Changing a minibinder against thiol protease aleurain

The target is thiol protease aleurain from Bacillaceae, possibly a single domain of it: MTKKYNFKIDLRGNFTEVRDQGSRGTCTAFAVTGCHEQHRDSLEKLSEEFLFSCAKHVHGSNDNSGVSIPSAFQSIKTWGQTTNTLLPYDAYAQKPMKLSSIEPIILKDASNRKICNYDSIRPDVSEIELHLGKERAVITGVSVQPTFWMANEANDYLIDVPQADSMEGLHAVLIVGYGEKNDGKKFFIIRNSWGSSWGDDGYAYLSYEYFMKYNLGAWFLPKGA

The starting minibinder is: MEELLDFVESLKKKKKNMSKEERRKFVKEHLDKILELAKKYGLEIKTAPSLSDSSNSKIYYIYGKYKDENGKEKLVGIFVKGGDIILKILS

Here is the predicted structure of the unmutated complex.
């Protein structure tokens, strides 16, 4: 047997298929939705459009630019989250919905899926491993470098620190596991929102070195949230 | 940069209802123009072999920084593999 990776924790089986945010700045809405769905231990798909629209309301803007991870969690705390069926995602929408234009029946449905709390953690690989061991996915933001973009079969979908000058683009992903290569190189399993054509069916293996260098924090939903 | 983004978005819309084989042919027919516009705007173009695709196709990664109409710096990424086109704009 010549497996290249030894997965120690692998929560990918707890998720539906990887989705595609399109070209809108909705990565946080997708990562947090995945976290919320996993937290609820349900196959019910929740609405990224609803979450994004609520978070943009918190931000006081109505364009497709990004939202913070705390504001997305606060949106679920305040309004909950409706189903994807009741409010589907439109990758071609030029802006989110205004909260005032969302039908009362959708807002009522959303209120059945609030969270009571969320928390940040020190973005330390050992702390994240502990949460993953308790079957808790962890949301992180990262600076996107060229190596992140180019996860493919030729590099075994490993995202490692680039050798050259960095680019900066902020992106939110969900950490859903960890493991190591046969040579001891450690990584997180990340769930992206760029569709299943990117990476390893929409997932990739983010080296611990990349995470420690380029992360912008880590968050999770505590049990009972 | 708007010319490239509009072109790529139009391709994504047009191929939406095509079969897998139609999308592959359609994307192949328009790849040269994507690359031409990418070069026009000074974007990086990298390739990798597509090991799961028996037709010896390549994966194209097109990326770089640009300023939008409001002067805000953004990162664009365009990924082309077979009949798939991915466009991401990050800030």
């Amino acid at each position: 047997m010549t497996k290249k990776y030894n997965f120690k924790i692998d929560l990918r089986g707890n998720f539906t298929e990887v989705r595609d945010q399109g070209s809108r700045g909705t990565c946080t809405a997708f990562a947090v939705t995945g976290c919320h769905e996993q937290h609820r231990d349900s196959l019910e798909k929740l609405s990224e459009e609803f979450l994004f629209s609520c978070a943009k309301h918190v931000h006081g803007s109505n364009d497709n630019s990004g939202v913070s991870i705390p504001s997305a969690f606060q949106s679920i705390k305040t309004w909950g989250q409706t189903t994807n069926t009741l409010l589907p995602y439109d990758a071609y929408a030029q802006k989110p919905m205004k909260l005032s234009s969302i039908e009362p029946i959708i807002l009522k449905d959303a209120s059945n899926r609030k969270i009571c709390n969320y928390d940040s953690i020190r973005p330390d690989v050992s702390e994240i491993e502990l949460h993953l061991g308790k079957e808790r996915a962890v949301i992180t933001g990262v600076s996107v470098q060229p190596t992140f973009w180019m996860a493919n079969e030729a590099n075994d979908y490993l995202i490692d620190v680039p050798q050259a000058d960095s680019m900066e683009g902020l992106h939110a992903v969900l950490i859903v596991g960890y493991g190591e290569k046969n040579d001891g190189k450690k990584f997180f399993i990340i769930r992206n929102s760029w569709g299943s054509s990117w990476g390893d069916d929409g997932y990739a293996y983010l080296s611990y070195e990349y995470f420690m260098k380029y992360n912008l924090g880590a968050w999770f939903l505590p049990k009972g949230a | 940069m708007e010319e490239l983004l509009d072109f790529v978005e139009s391709l994504k819309k047009k191929k939406k209802n095509m079969s897998k084989e139609e999308r592959r042919k359609f994307v192949k027919e328009h790849l040269d123009k994507i690359l031409e516009l990418a070069k026009k705007y000074g974007l990086e173009i990298k390739t990798a072999p597509s090991l799961s695709d028996s037709s010896n196709s390549k994966i194209y990664y097109i990326y770089g920084k640009y300023k939008d109409e409001n002067g805000k710096e953004k990162l664009v990424g365009i990924f082309v593999k077979g009949g798939d086109i991915i466009l991401k704009i990050l800030s």

All structures here are predicted, and each effect comes from comparing computed interfaces rather than from measurement.

1. Q: The template, meaning the best design so far, is initially the starting binder. How does it respond to Y63→A in strand 2 and L90→F in strand 4? A: The pair is strongly disfavored by the calculation. Alanine gives up the contact that Y63 makes with the target's P146. Phenylalanine keeps the target's G169 but trades V144 for H171 and W194, and the binder's S91 loses its backbone hydrogen bond to target L170. The missing ring, the added bulk or both could be responsible.

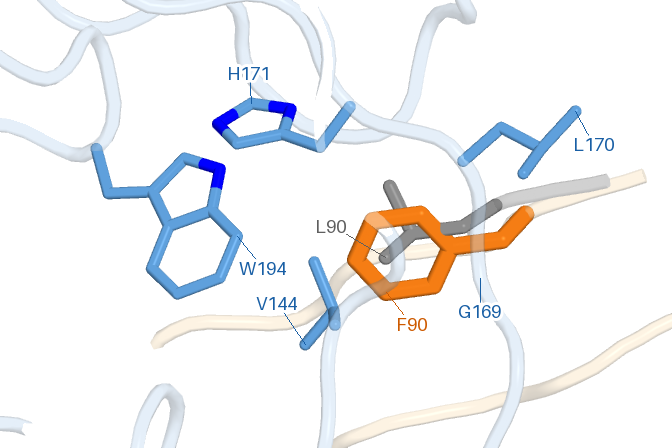
L90→F near target V144, G169, L170, H171 and W194, with the old side chain gray, the new one orange and target residues blue. In every panel, a dashed line is a polar contact in that particular model; the text goes by what most predictions agree on, which may be fewer bonds.

2. Q: What follows from I78→L in strand 3 together with D84→W in strand 4? A: The design ranks far worse. Neither residue at 78 makes lasting contact with the target, and tryptophan at 84 rests against the target's S197 just as aspartate does. A large ring thus replaces a charge without finding a new partner, though the contacts do not explain so great a loss.

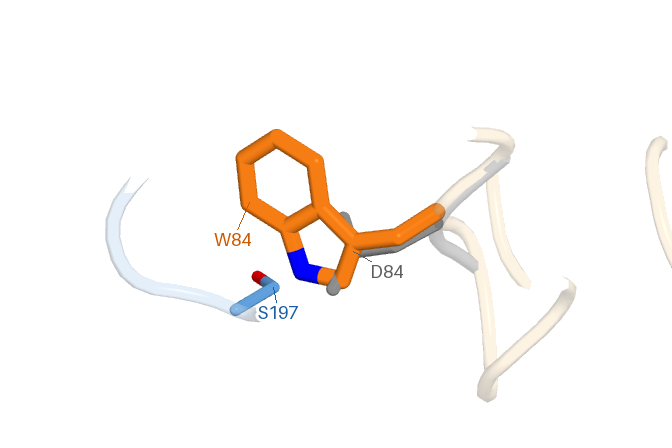
D84→W beside target S197.

3. Q: How do S52→A, in a loop, and I89→V, in strand 4, affect the template? A: They are predicted to impair binding. The hydrogen bond from position 52 to the target's E153 uses the binder's backbone, so it survives removal of the hydroxyl. Valine loses isoleucine's faint contact with target S23, and the binder's L87 switches from resting against that serine to a backbone hydrogen bond with it. These small shifts leave the cause unclear.

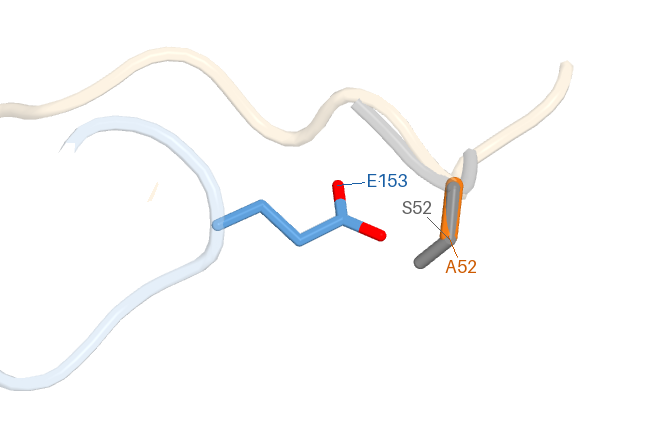
S52→A with target E153.

4. Q: What happens when strand 4 takes both I86→Y and I89→N? A: This is expected to reduce affinity sharply. I86 lies against the target's W198, a natural hydrophobic pairing, whereas tyrosine meets D20 and S197 instead. The binder's F79 and D84 also lose touch with target S197. Asparagine grazes target S23 much as I89 does, but is generally less suited to a strand, so either change may contribute.

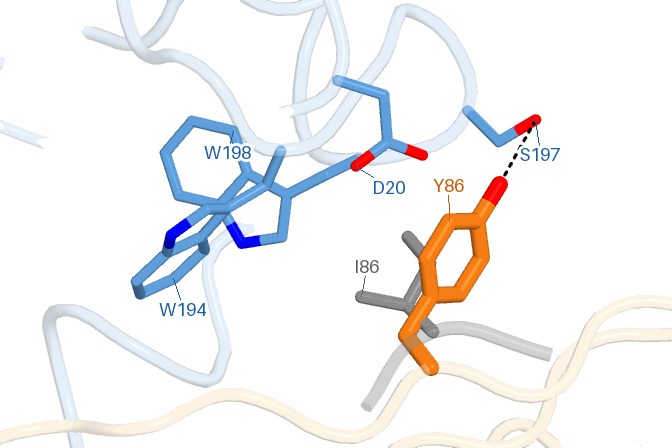
I86→Y among target D20, W194, S197 and W198.

5. Q: What is the effect of L87→I in strand 4 with S91→G at the C-terminus? A: The ranking is about the same, and the template stays. L87 sits against the target's S23, while its isomer only brushes G22 and S23. Glycine no longer holds the backbone hydrogen bond to target L170. Both contacts weaken at no evident cost, which suggests that neither is central.

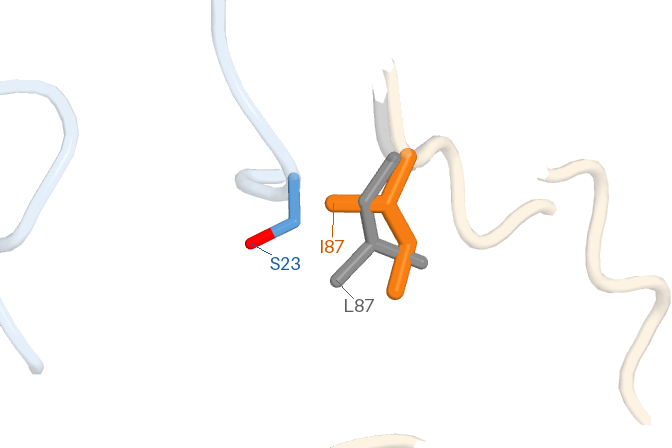
L87→I next to target S23.

6. Q: How does H30→N in helix 2 compare with the template? A: It is computed to be essentially neutral and is not kept. Neither histidine nor asparagine has a stable contact with the target, so this polar exchange has little opportunity to alter the interface.

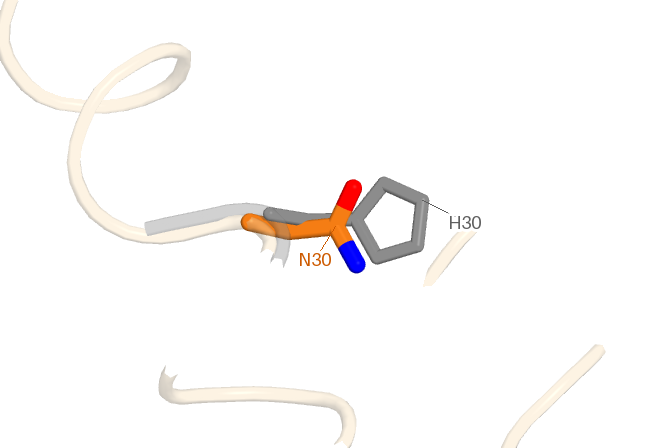
H30→N, with no target residue close enough to be drawn.

7. Q: What does S91→G do on its own? A: Predicted binding is practically unchanged, and serine remains. The backbone hydrogen bond to the target's L170 disappears again, perhaps because glycine makes the chain end more mobile. Losing that bond is therefore unlikely to explain the drops in steps 1 and 4. Comparison with step 5 also implies that L87→I has little effect.

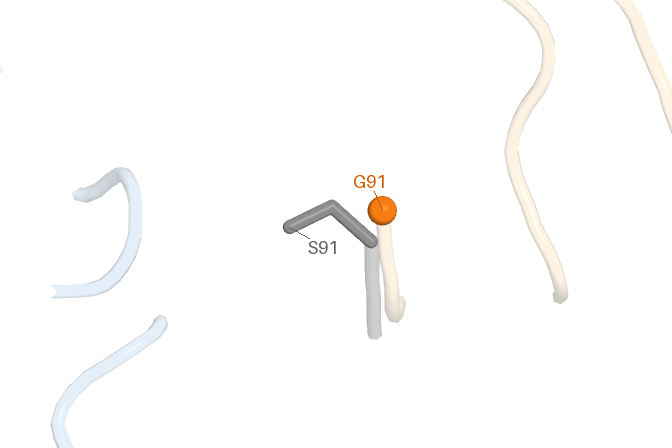
S91→G, with no target residue near enough to appear.

8. Q: How does the binder fare with Y61→L in strand 2 and F79→Q in strand 3? A: The pair is favored by the calculation and becomes the template. Leucine gives up tyrosine's hydrogen bond to the target's N152, but keeps W149 and M150 and adds P146, all good partners for a nonpolar side chain. F79 lies against target S197 and W198, while glutamine touches W149 and hydrogen-bonds to its backbone. The binder's K81 also gains a hydrogen bond to the backbone of target S197. An amide may suit this exposed backbone better than a phenyl ring does, but the two changes cannot be credited separately.

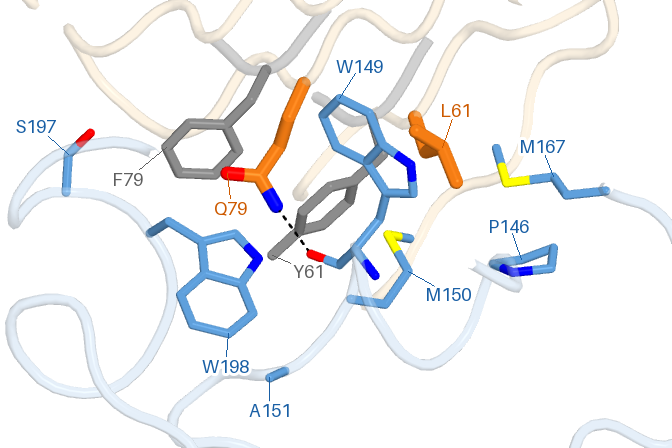
Y61→L and F79→Q with target P146, W149, M150, A151, M167, S197 and W198.

9. Q: What comes of L75→V in strand 3? A: It is predicted to improve binding and is carried forward. Leucine contacts the target's M167, whereas the shorter valine settles against G169. Glycine has no side chain, so a compact residue may fit closely against the target's backbone here. Valine's preference for strands could also help. As the only change in this step, it accounts for the gain.

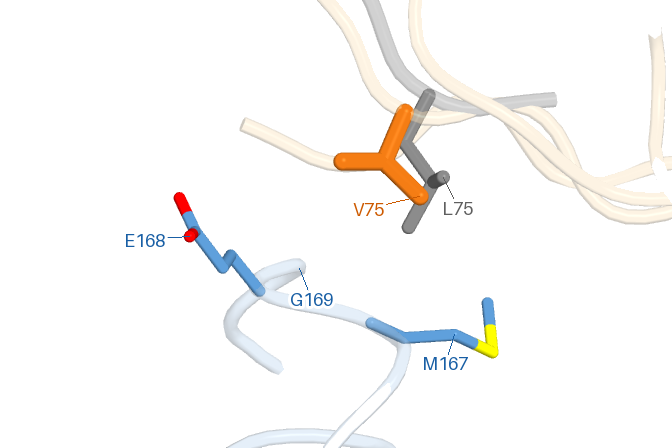
L75→V near target M167, E168 and G169.

10. Q: What do L61→S in strand 2 and L90→I in strand 4 do to this template? A: They are computed to be highly unfavorable. Serine retains the target's M150 but loses P146 and W149. Isoleucine keeps target V144 and G169 and adds W149, L170 and H171, so touching more residues is no guarantee of a better design. Uncovering the hydrophobic patch beneath position 61 is a plausible cause, although branching at 90 may also fit poorly.

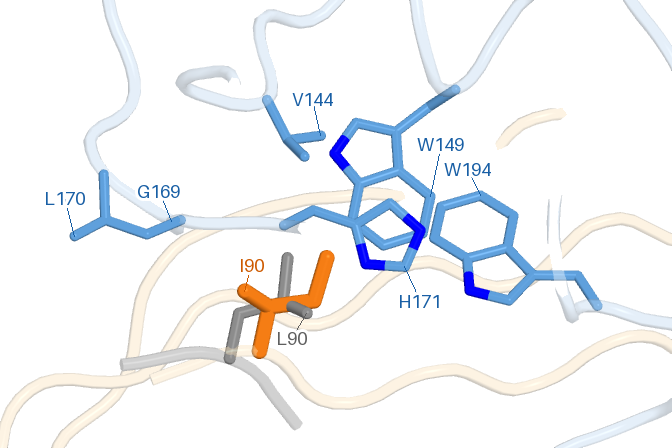
L90→I among target V144, W149, G169, L170, H171 and W194.

11. Q: What is the result of making V75→I and G77→K, both in strand 3? A: The design ranks much worse. In the template, V75 meets the target's G169 and G77 lies just within reach of W149. The altered binder cannot be placed reliably on the target, so its contacts are unknown. A long, charged lysine may not fit where glycine sits, but the extra bulk at 75 cannot be ruled out.

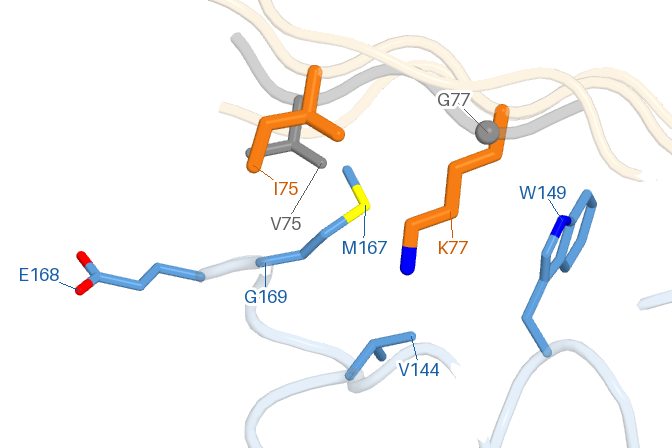
V75→I and G77→K with target V144, W149, M167, E168 and G169.

12. Q: How does K65→I in strand 2 affect the design? A: This change is expected to reduce affinity. In the current template, K65 lies along the target's E168 and forms a salt bridge with it. Isoleucine cannot pair with that charge and contacts M167 instead. The binder's Y63 gains hydrogen bonds to the backbone of target V144 and M167, yet these apparently do not compensate. A positive side chain seems to suit this acidic edge better.

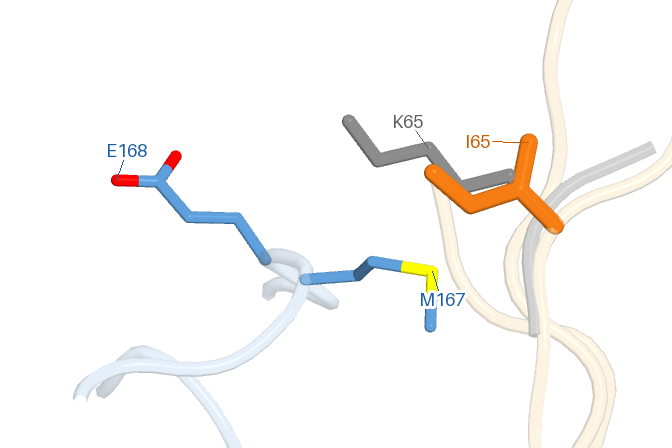
K65→I beside target M167 and E168.

13. Q: What happens with K12→V in helix 1 and I86→Y in strand 4? A: The calculation strongly disfavors them. K12 has no lasting target contact, and valine only skims the target's Y92. I86 now sits against target W149 and W198, while tyrosine keeps W198 but exchanges W149 for W194. Tyrosine at 86 accompanies a large drop here and in step 4, which suggests a poor fit for the ring, though it is not tested alone.

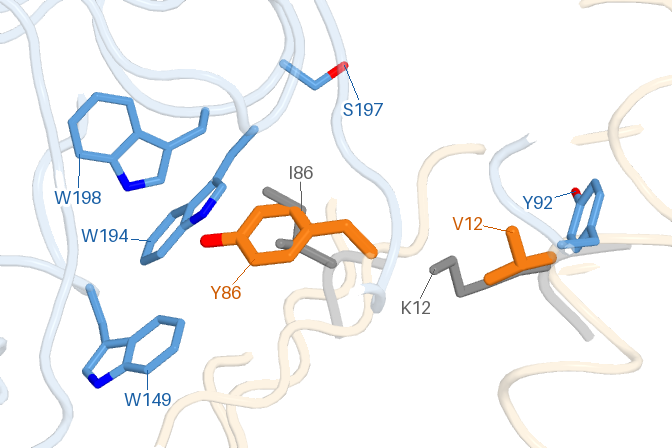
I86→Y and K12→V with target Y92, W149, W194, S197 and W198.

14. Q: How does the template respond to S50→D in a loop and L61→Y in strand 2? A: The combination is computed to be favorable and becomes the new template. Tyrosine, the starting residue at 61, lets go of the target's P146, still covers W149 and M150, and restores the hydrogen bond to N152. The binder's K46 returns to target M150, P49 reaches A154, and Y63 gains W149. Neither residue at 50 makes steady target contact, though aspartate could act indirectly. Tyrosine's mix of ring and hydroxyl plausibly helps, which would point to Q79 as the useful change in step 8, but neither inference is isolated.

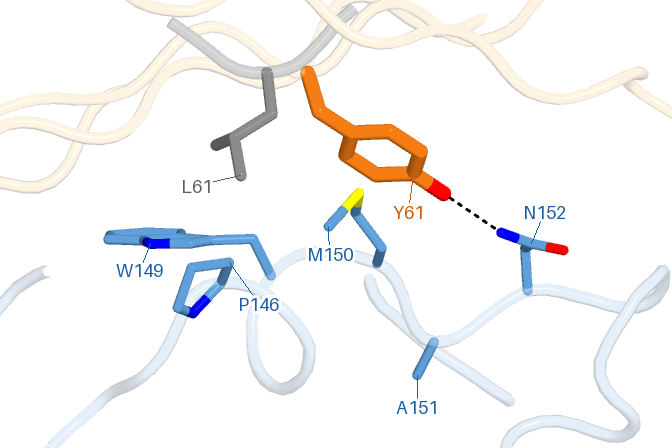
L61→Y with target P146, W149, M150, A151 and N152.

15. Q: What is the effect of Y61→W and K65→R, both in strand 2? A: They rank about level with the template, which is retained. Tryptophan lies against the target's W149, M150 and N152, and hydrogen-bonds to the W149 backbone in place of tyrosine's bond to N152. K65 in this template only grazes target S166 and M167; arginine does likewise and also brushes E168. Conserving an aromatic ring and a positive charge probably explains the even result.

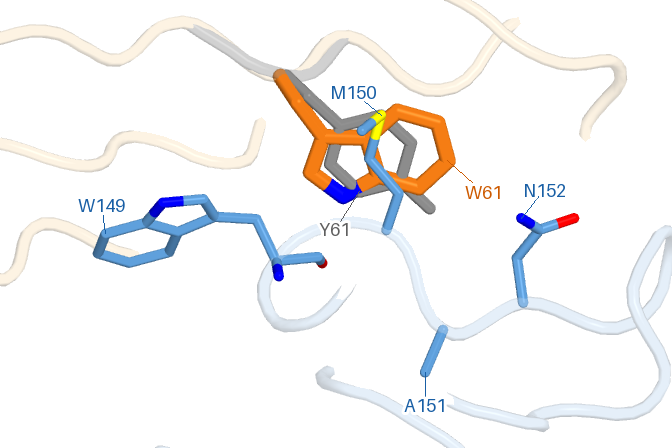
Y61→W near target W149, M150, A151 and N152.

16. Q: What does the charge reversal K12→E in helix 1 do? A: It leaves predicted affinity about where it is and is not adopted. Lysine and glutamate both make only glancing contact with the target's Y92, so charge seems unimportant here. That tolerance fits I86→Y being the costly change in step 13, although valine could behave differently from glutamate.

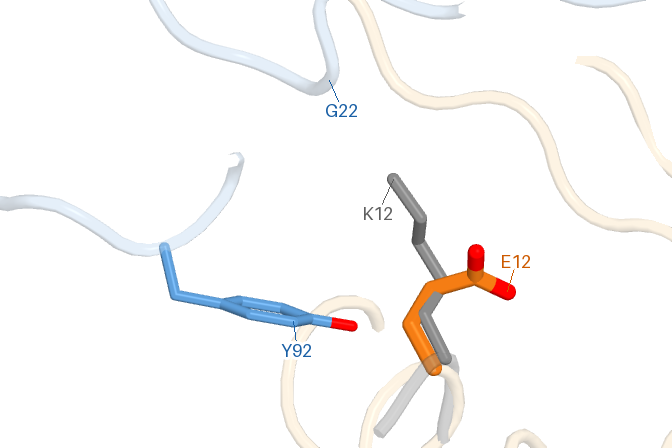
K12→E with target G22 and Y92.

17. Q: How does the design fare with K13→N in helix 1 and I59→F in strand 2? A: The pair is predicted to impair binding. K13 rests on the target's Y92, where its long chain can lie along the ring, but the shorter asparagine hardly reaches it. Phenylalanine loses isoleucine's light contact with target N152, and the binder's Y61 loses its hydrogen bond to that residue. Binder Q79 also moves its hydrogen bond from the backbone of target S197 to that of W149. Either change could underlie the decline.

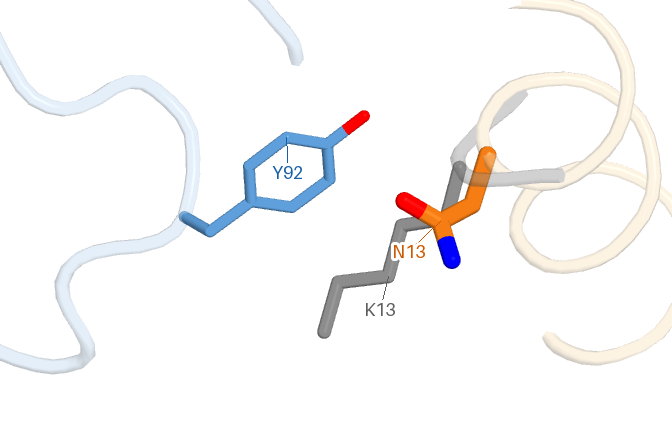
K13→N beside target Y92.

The best design overall is the template from step 14, which carries S50→D, L75→V and F79→Q. It ranks far better than the start, and its interface is predicted with confidence.

Its sequence is: MEELLDFVESLKKKKKNMSKEERRKFVKEHLDKILELAKKYGLEIKTAPDLSDSSNSKIYYIYGKYKDENGKEKVVGIQVKGGDIILKILS

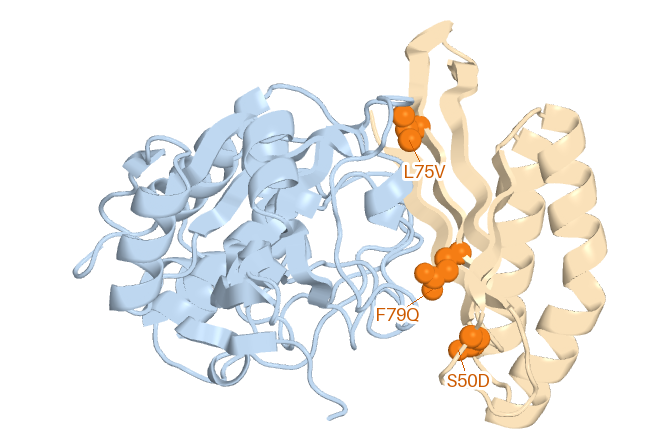
The whole final complex, with the target pale blue, the binder pale orange and side chains that differ from the start as orange spheres.

The predictions favor a binder whose strands cover the target's hydrophobic surface around W149. Position 61 suits an aromatic residue that lies over target W149 and M150 and can donate a hydrogen bond, as tyrosine does to N152. Binder Y63 covers target P146, W149 and M167. Aliphatic residues complete this surface: a compact valine at 75 against target M167 and G169, isoleucine at 86 against W198, and leucine at 90 against V144, W149 and G169.

Around it, the favored design places glutamine at 79 within hydrogen-bonding reach of the target's backbone, keeps a positive charge at 65 near target E168, and lays K13 against target Y92. Binder K88 forms a salt bridge with target D20 and hydrogen-bonds to the G22 backbone, while binder E9 hydrogen-bonds to target S23, though neither position is varied. Positions 12, 30, 87 and 91 tolerate some substitution.

The calculations argue against isoleucine at 65. With less certainty, because the changes come in pairs, they also argue against small residues at 61 or 63, shortening K13, replacing G77 with lysine, and putting aromatic rings at 84, 86 or 90.